# Designing a minibinder for a DUF4253 protein

The surface this binder covers belongs to a bacterial DUF4253 domain-containing protein, and much of it is made of loops. One part is an acidic stretch with a tryptophan in its midst. Another offers methionine, leucine and isoleucine side chains, with several aspartates nearby. Our 94-residue minibinder meets this surface mainly through its third, fourth and fifth helices.

Target sequence: MSYDLMVFNPQKAPKSEPEFLEWYDQQTEWEENHSYDDPKITSIELRNWFMEMIAEFPAMNGPHSPADLDDRIDDEEITDYSVGKDVIYSAFRWSMAERAYPKMLELAKKHKVGFYDASGDGNILFPNENGILESINKKAESKPWWKFW

Starting binder: MSEKVKEILEKLEKILKEAGLTDDQVKKIIDDIKSSGELKESNIIAYIKKKLRRYFRDQIVILVINIILGDGSGKFKERLLELVPEVREQDKRQ

Predicted structure:
């Protein structure tokens, strides 16, 4: 089982939790007519987010996967990215959760994209005009669940 | 279903059988992929990735996807055979 986090285009996502969860289900059916491995098809903000993420968490396939992937297949940092027009769904090994969560969140803030922890507390975060991520479904700060193991 | 999609699924079947899965296990996985939605040449790899993660650890998924996409590099296949893939039981409570 993977540790799944998603970033998304806040201009395309619903801002109510029930509608967001229905939208999330639709987005993760992989029904768009493209390969889901190339950030050229998504927004400039999500592409920029992706290009910085892969510096630490390389892609397992696609045009930006490492040229030497066959020599490093055991690297736990290698990550399954599924790139849609409006979302990037990232599946990490659980051993990477402590590093992956803060990095994805940092870059989501930097690039002003939404953030959803699909494996965790269910917080749905949208950037405000100042680039601060605000929850639409929880009022208090929460910690990643893996911090309590 | 397009000819390219059929070729990819046949390649996947071959890889899984060579890795030691039974015919019943391979059939179950292939049928699950075929039931996912409209399979197109453009998105078949994404569906394969999505379904394989239900059955295998990430290392197995990485290896299988890169064997399908690659030119037949022996390093990915050699590594896959060393790992002896284990098929996860699907939990009805999930």
């Amino acid at each position: 089982m993977s540790y799944d986090l998603m970033v998304f285009n806040p201009q395309k996502a619903p801002k109510s939790e029930p509608e967001f969860l229905e939208w999330y289900d639709q987005q993760t059916e992989w029904e768009e007519n493209h390969s889901y491995d190339d950030p050229k098809i998504t927004s400039i903000e999500l592409r920029n987010w992706f290009m910085e993420m892969i510096a630490e968490f390389p892609a397992m396939n696609g045009p930006h996967s490492p040229a030497d992937l066959d020599d490093r297949i055991d690297d736990e940092e290698i990550t399954d990215y599924s790139v849609g027009k409006d979302v990037i769904y990232s599946a990490f090994r659980w051993s990477m959760a402590e590093r992956a969560y803060p990095k994805m969140l940092e870059l989501a803030k930097k690039h002003k994209v939404g953030f959803y922890d699909a494996s965790g507390d269910g917080n749905i975060l949208f950037p405000n005009e100042n680039g601060i991520l605000e929850s639409i479904n929880k009022k208090a700060e929460s910690k990643p669940w893996w911090k309590f193991w | 279903m397009s000819e390219k999609v059929k070729e990819i699924l046949e390649k996947l079947e071959k890889i899984l059988k060579e890795a030691g899965l039974t015919d019943d296990q391979v059939k179950k996985i292939i049928d699950d992929i075929k039931s996912s939605g409209e399979l197109k040449e453009s998105n078949i790899i994404a569906y394969i990735k999505k379904k394989l993660r239900r059955y295998f650890r990430d290392q197995i998924v990485i290896l299988v996807i890169n064997i399908i996409l690659g030119d037949g590099s022996g390093k990915f296949k050699e590594r896959l055979l060393e790992l002896v893939p284990e098929v996860r039981e699907q939990d009805k409570r999930q």

All structures and binding outcomes here come from computer prediction, with nothing measured in the lab. Each mutant is built on the best design so far, called the working design, and compared with it. Changes are always in the binder, and target residues are labelled as such.

1. Computationally, the binder carrying F76->K binds far less favorably than the starting design. F76, in helix 5, rests against target L69, D70 and I73, and with lysine there the model cannot settle on a bound arrangement. A charged side chain is probably a poor substitute for a ring that covers leucine and isoleucine. F76 stays.

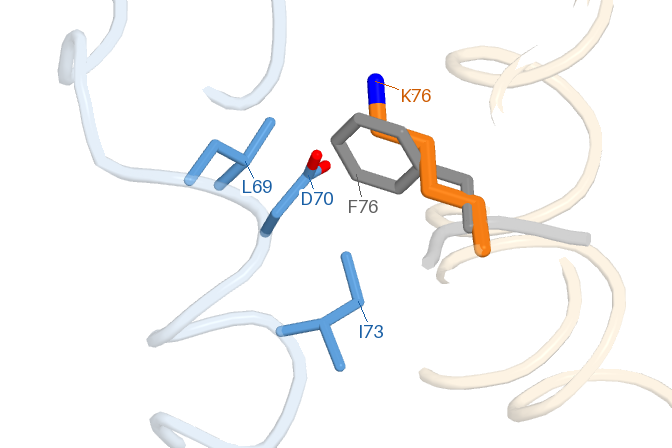
F76->K beside target L69, D70 and I73, with the old side chain in gray, the new one in orange and target residues in blue. Here and below, any dashes link polar atoms that lie close in one sampled model; the discussion ignores those that don't recur across predictions.

2. When you put R53->E into the binder, predicted affinity for the target falls sharply. R53 reaches from helix 3 to form a salt bridge with target D80, while the mutant has no reliable placement on the target. The likely cause is that glutamate turns an attraction into a repulsion between acids. The arginine is kept.

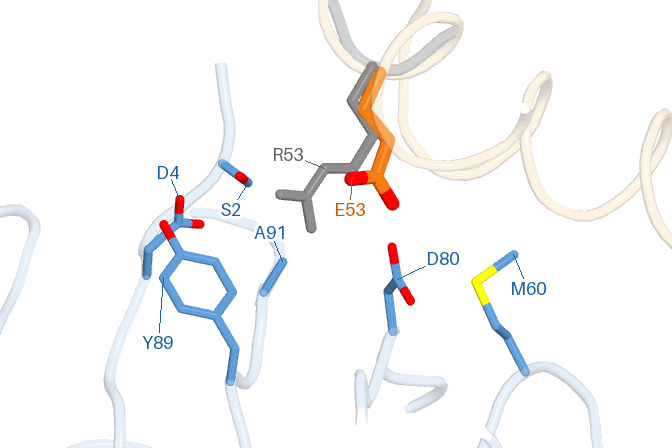
R53->E, overlaid on the earlier design's pose, near target D4, M60, D80 and A91.

3. The Y47->K mutant is weighed against the working design, and its predicted binding is judged far better. Y47, in helix 3, leans on target W30 and hydrogen-bonds to the backbone of target E29. Lysine keeps that bond and adds a salt bridge to target E31. Nearby, binder K40 now engages target N33 and the E31 backbone, and binder N43 meets target Y36. A positive charge seems to suit this acidic stretch, and K47 joins the working design.

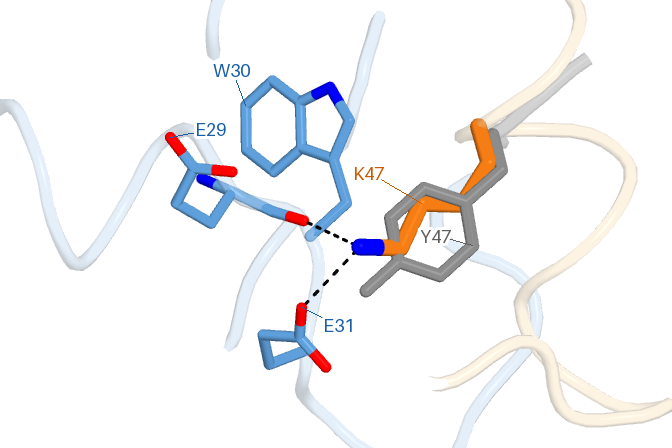
Y47->K with target E29, W30 and E31.

4. In this model, A46->Y appears to leave the binder much worse at binding the target. The small alanine in helix 3 sits against target W30 and Y36. Tyrosine keeps those neighbors and hydrogen-bonds to target S82, and some new contacts form elsewhere. However, binder K40 and N43 lose their bonds to the target backbone, and N43 leaves target Y36. Accommodating the hydroxyl-tipped ring may cost more than it returns, though the contacts alone do not establish why. A46 remains.

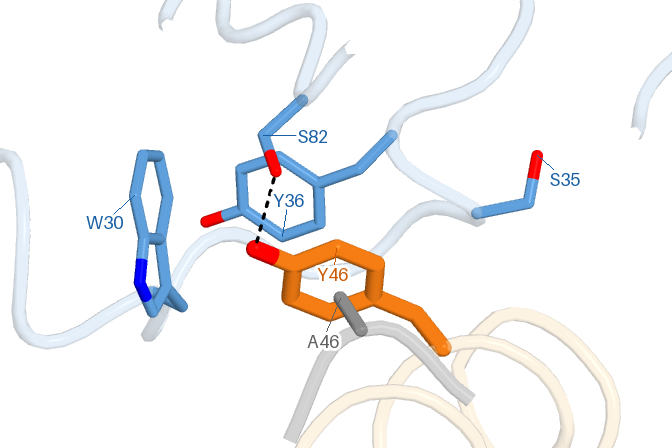
A46->Y among target W30, S35, Y36 and S82.

5. Three changes are made to the binder: R57->D, I65->V and G72->P. The predicted outcome for binding is an improvement. In helix 4, valine touches target M60 just as isoleucine does. Loop position 57 goes from no lasting contact to grazing target M1, and loop position 72 has no stable target partner either way. Proline might stiffen its loop, but the contacts do not explain the gain, and no single change can take the credit. All three carry forward.

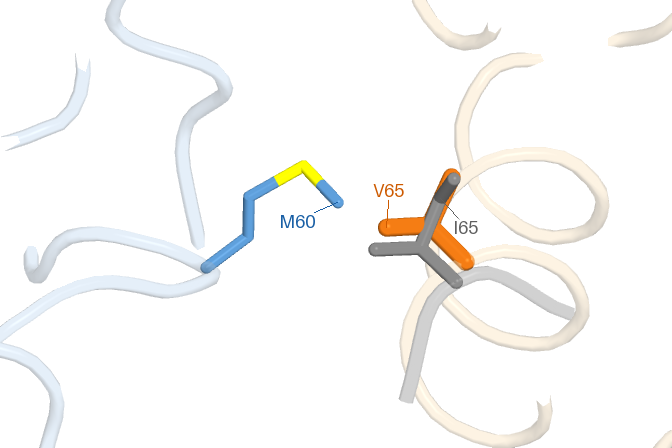
I65->V next to target M60.

6. By the model's reckoning, the N43->G mutant is a weaker binder than the working design. N43, in helix 3, hydrogen-bonds to the backbone of target W30 and lies against target Y36. Glycine only brushes target H34 and Y36, and binder K47 also loses its bond to the target E29 backbone. The asparagine probably helps hold this stretch in place, and glycine may loosen the helix too. N43 is retained.

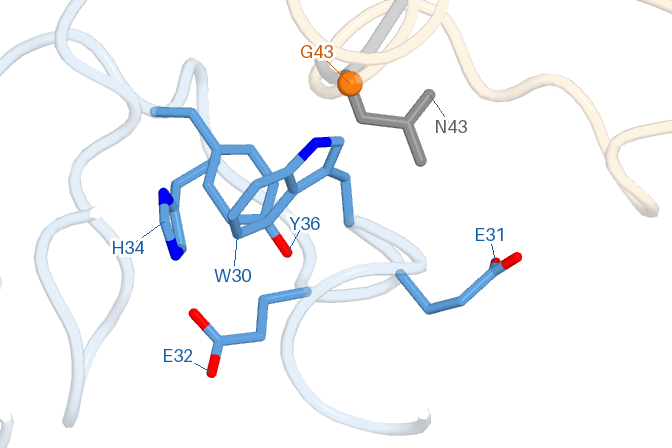
N43->G with target W30, E31, E32, H34 and Y36.

7. Computationally, the binder carrying I62->V binds comparably to the working design. Either side chain reaches from helix 4 to target M60 and I78. Valine is one carbon smaller but apparently still covers enough of this hydrophobic patch. With nothing gained, I62 stays.

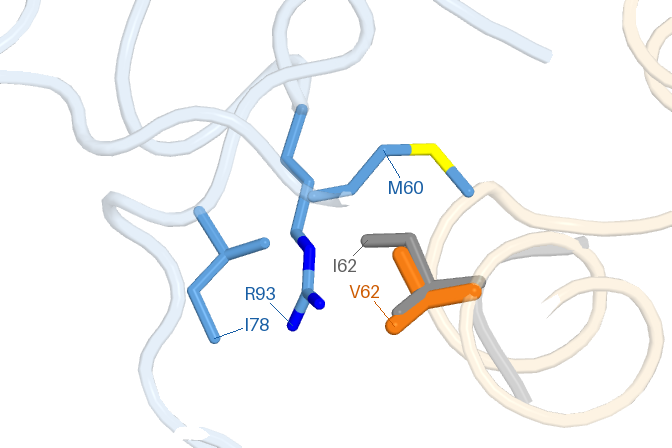
I62->V with target M60, I78 and R93.

8. When you put K50->I into the binder, modelled affinity falls. K50, in helix 3, lies along target W30, forms a salt bridge with target E29 and hydrogen-bonds to the backbone of target T28. Isoleucine preserves only the tryptophan contact, and binder K47 lets go of the target E29 backbone. This suggests that the site uses lysine's charged tip as well as its hydrocarbon stem. The change is dropped.

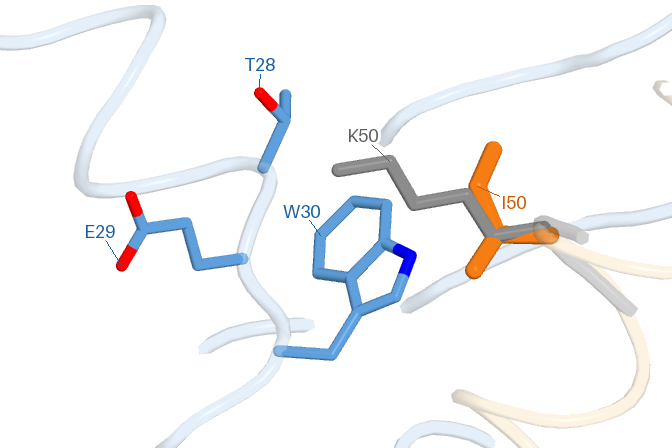
K50->I beside target T28, E29 and W30.

9. A mutant combining N43->V, D58->V and V65->F is set against the working design, and its predicted binding is judged worse. V43 still touches target Y36 but cannot make asparagine's bond to the target W30 backbone. In helix 4, V58 trades a bond to the target R93 backbone for contact with target A91 and F92, while F65 extends from target M60 to N61. Binder F56 gains a backbone bond with target M1, but binder K40 and N66 lose their bonds to the target backbone. Lost hydrogen bonds may outweigh the added packing, though the blame cannot be pinned on one change. None is kept.

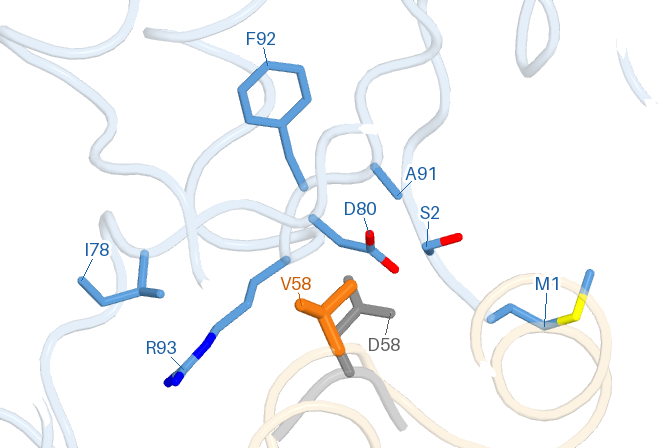
D58->V with target M1, S2, A91, F92 and R93.

10. In this model, S73->N appears to leave the binder no better or worse at binding the target. Serine and asparagine each hydrogen-bond from this loop position to target D70, so either small polar side chain seems to serve. The working design keeps S73.

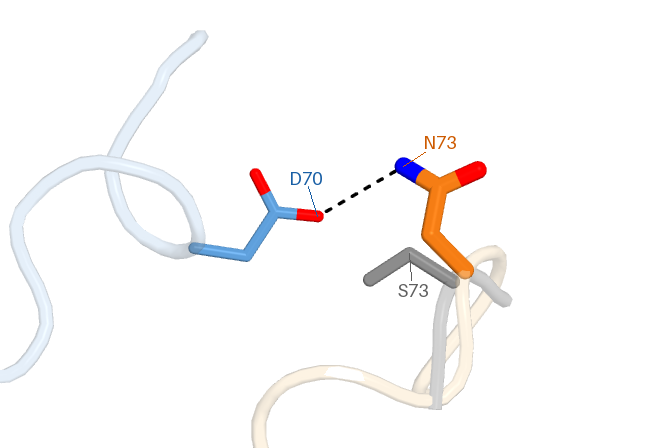
S73->N next to target D70.

11. The binder receives K40->S, K50->I and K92->E together. The expected outcome for binding is a steep decline. In its loop, S40 loses lysine's bond to the target E31 backbone and only skims target N33. I50 again gives up target T28 and E29, while position 92 in helix 5 has no consistent contact before or after. Binder N43 also parts from target Y36, and binder D58 loses its bond to target R93. The drop exceeds that for K50->I alone, and the contacts make K40->S the likelier source of the difference, though it is not tested separately. The working design stands.

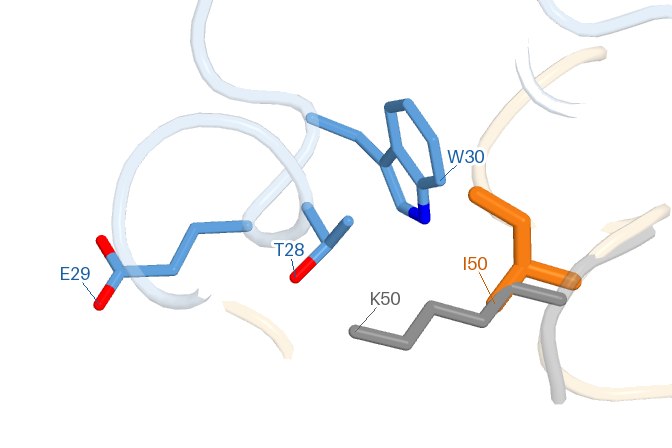
K50->I in the combined mutant, with target T28, E29 and W30.

12. By the model's reckoning, the K49->Y mutant is a far weaker binder than the working design. From helix 3, K49 runs alongside target M60, pairs with the charge of target D80, and hydrogen-bonds to target N61 and the Y81 backbone. With tyrosine, no dependable complex emerges. A rigid, neutral ring presumably cannot satisfy the partners gathered around lysine's amino group. K49 stays.

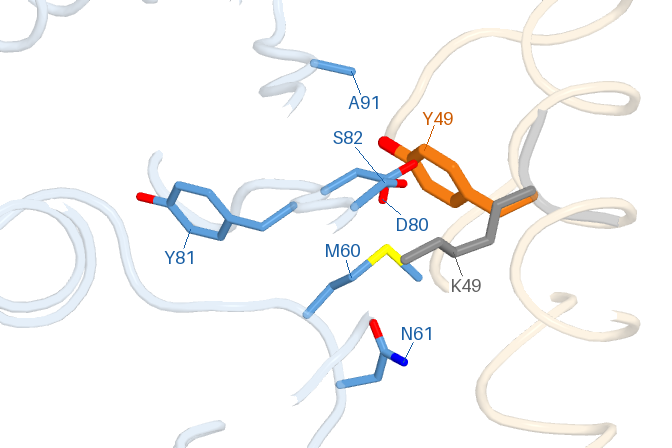
K49->Y, overlaid on the earlier design's pose, among target M60, N61, D80 and Y81.

13. Computationally, the binder carrying A46->F binds about as well as the working design. Phenylalanine keeps alanine's contacts with target W30 and Y36 and reaches target S82, to which binder K50 now hydrogen-bonds. In exchange, binder K40 and N43 lose their bonds to the target backbone. Tyrosine loses those same bonds and fares far worse, so its hydroxyl looks a more likely culprit than bulk alone. Alanine remains in the working design.

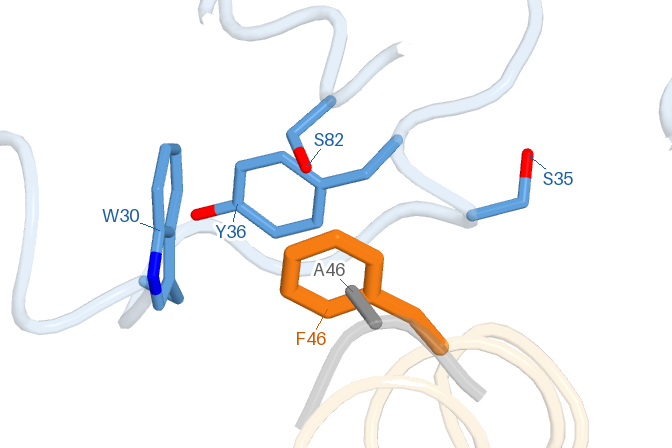
A46->F among target W30, S35, Y36 and S82.

14. When you put Q59->T into the binder, predicted affinity holds. Glutamine in helix 4 hydrogen-bonds to target D74, whereas threonine bonds to target R93. The swap of partners looks like an even trade, and Q59 is kept.

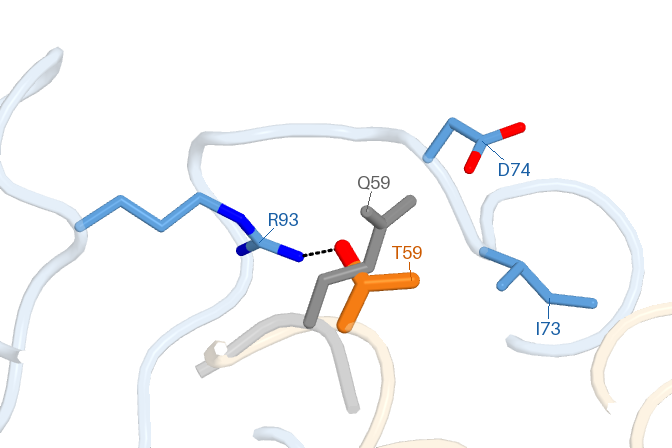
Q59->T with target I73, D74 and R93.

15. The mutant with K40->M, K47->Y and N66->Y is compared with the working design, and its computed binding is judged far worse. M40 stays against target N33 but loses the bond to the target E31 backbone, and Y47 gives up the salt bridge to that same glutamate. In helix 4, Y66 keeps asparagine's bond to the target M60 backbone and adds packing with target M60 and L69. Elsewhere, binder K49 loses its bond to target Y81. Undoing the change from mutant 3 probably contributes, although the other two may share the cost. All three are discarded.

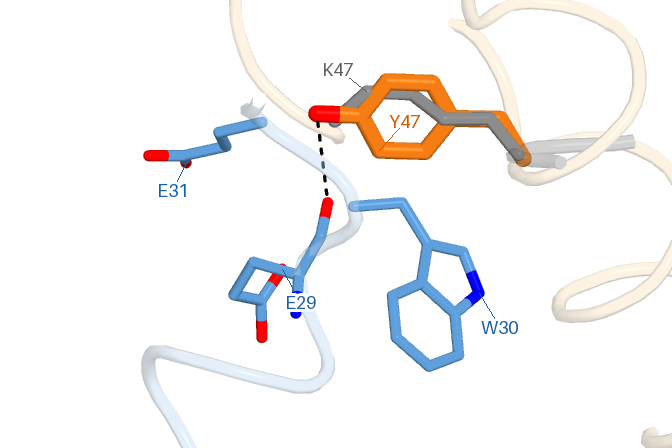
K47->Y with target E29, W30 and E31.

16. In this model, D58->L appears to leave the binder better at binding the target. Aspartate touches target S2 and R93 and hydrogen-bonds to the latter's backbone. Leucine instead settles against target F92 and R93, and the backbones of binder R53, F56 and L58 bond with that of target M1. A hydrophobic side chain here may help seat the target's N-terminus against the binder. Valine makes some similar contacts in mutant 9, where its companion changes could have masked a benefit. L58 is adopted.

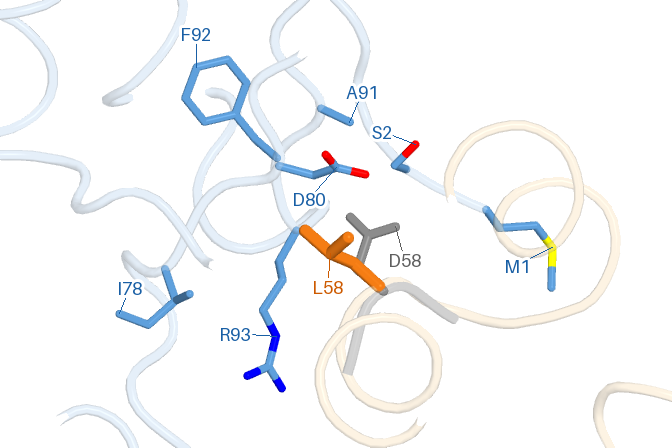
D58->L with target M1, S2, A91, F92 and R93.

The best design overall is mutant 16, which carries Y47->K, R57->D, D58->L, I65->V and G72->P. It is predicted to bind far better than the start, and the model is confident in its interface.

Final binder: MSEKVKEILEKLEKILKEAGLTDDQVKKIIDDIKSSGELKESNIIAKIKKKLRRYFDLQIVILVVNIILGDPSGKFKERLLELVPEVREQDKRQ

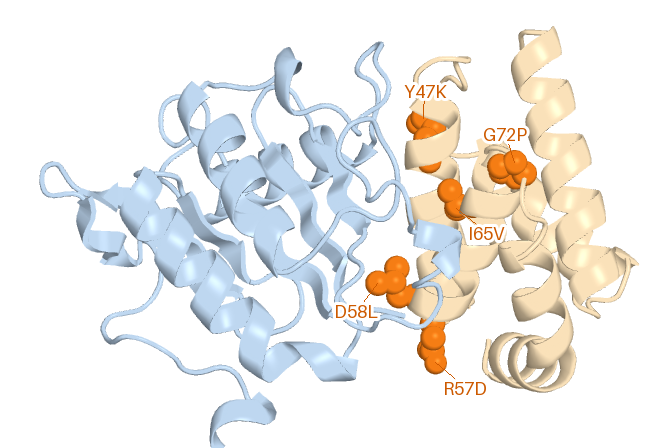
The whole final complex, with the target in pale blue, the binder in pale orange and side chains that differ from the start as orange spheres.

So what does this target want from a binder? Above all, the predictions favor positive side chains along helix 3: K47 and K50 facing target E31 and E29, and K49 and R53 facing target D80. They also favor side chains that can hydrogen-bond to the backbone around target W30, as binder N43 does, probably with help from K40.

On helices 4 and 5, the predictions favor hydrophobic residues where the target offers its own: F76 against target L69 and I73, and L58 against target F92. Isoleucine or valine serves at binder position 62, over target M60, and positions 59 and 73 accept the polar substitutes tried. Binder D57, V65 and P72 are supported only as a group.

The changes to avoid, according to the model, are removing or reversing the positive charges on helix 3, replacing F76 with lysine, cutting N43 back to glycine, and putting tyrosine at position 46, where alanine or phenylalanine is tolerated.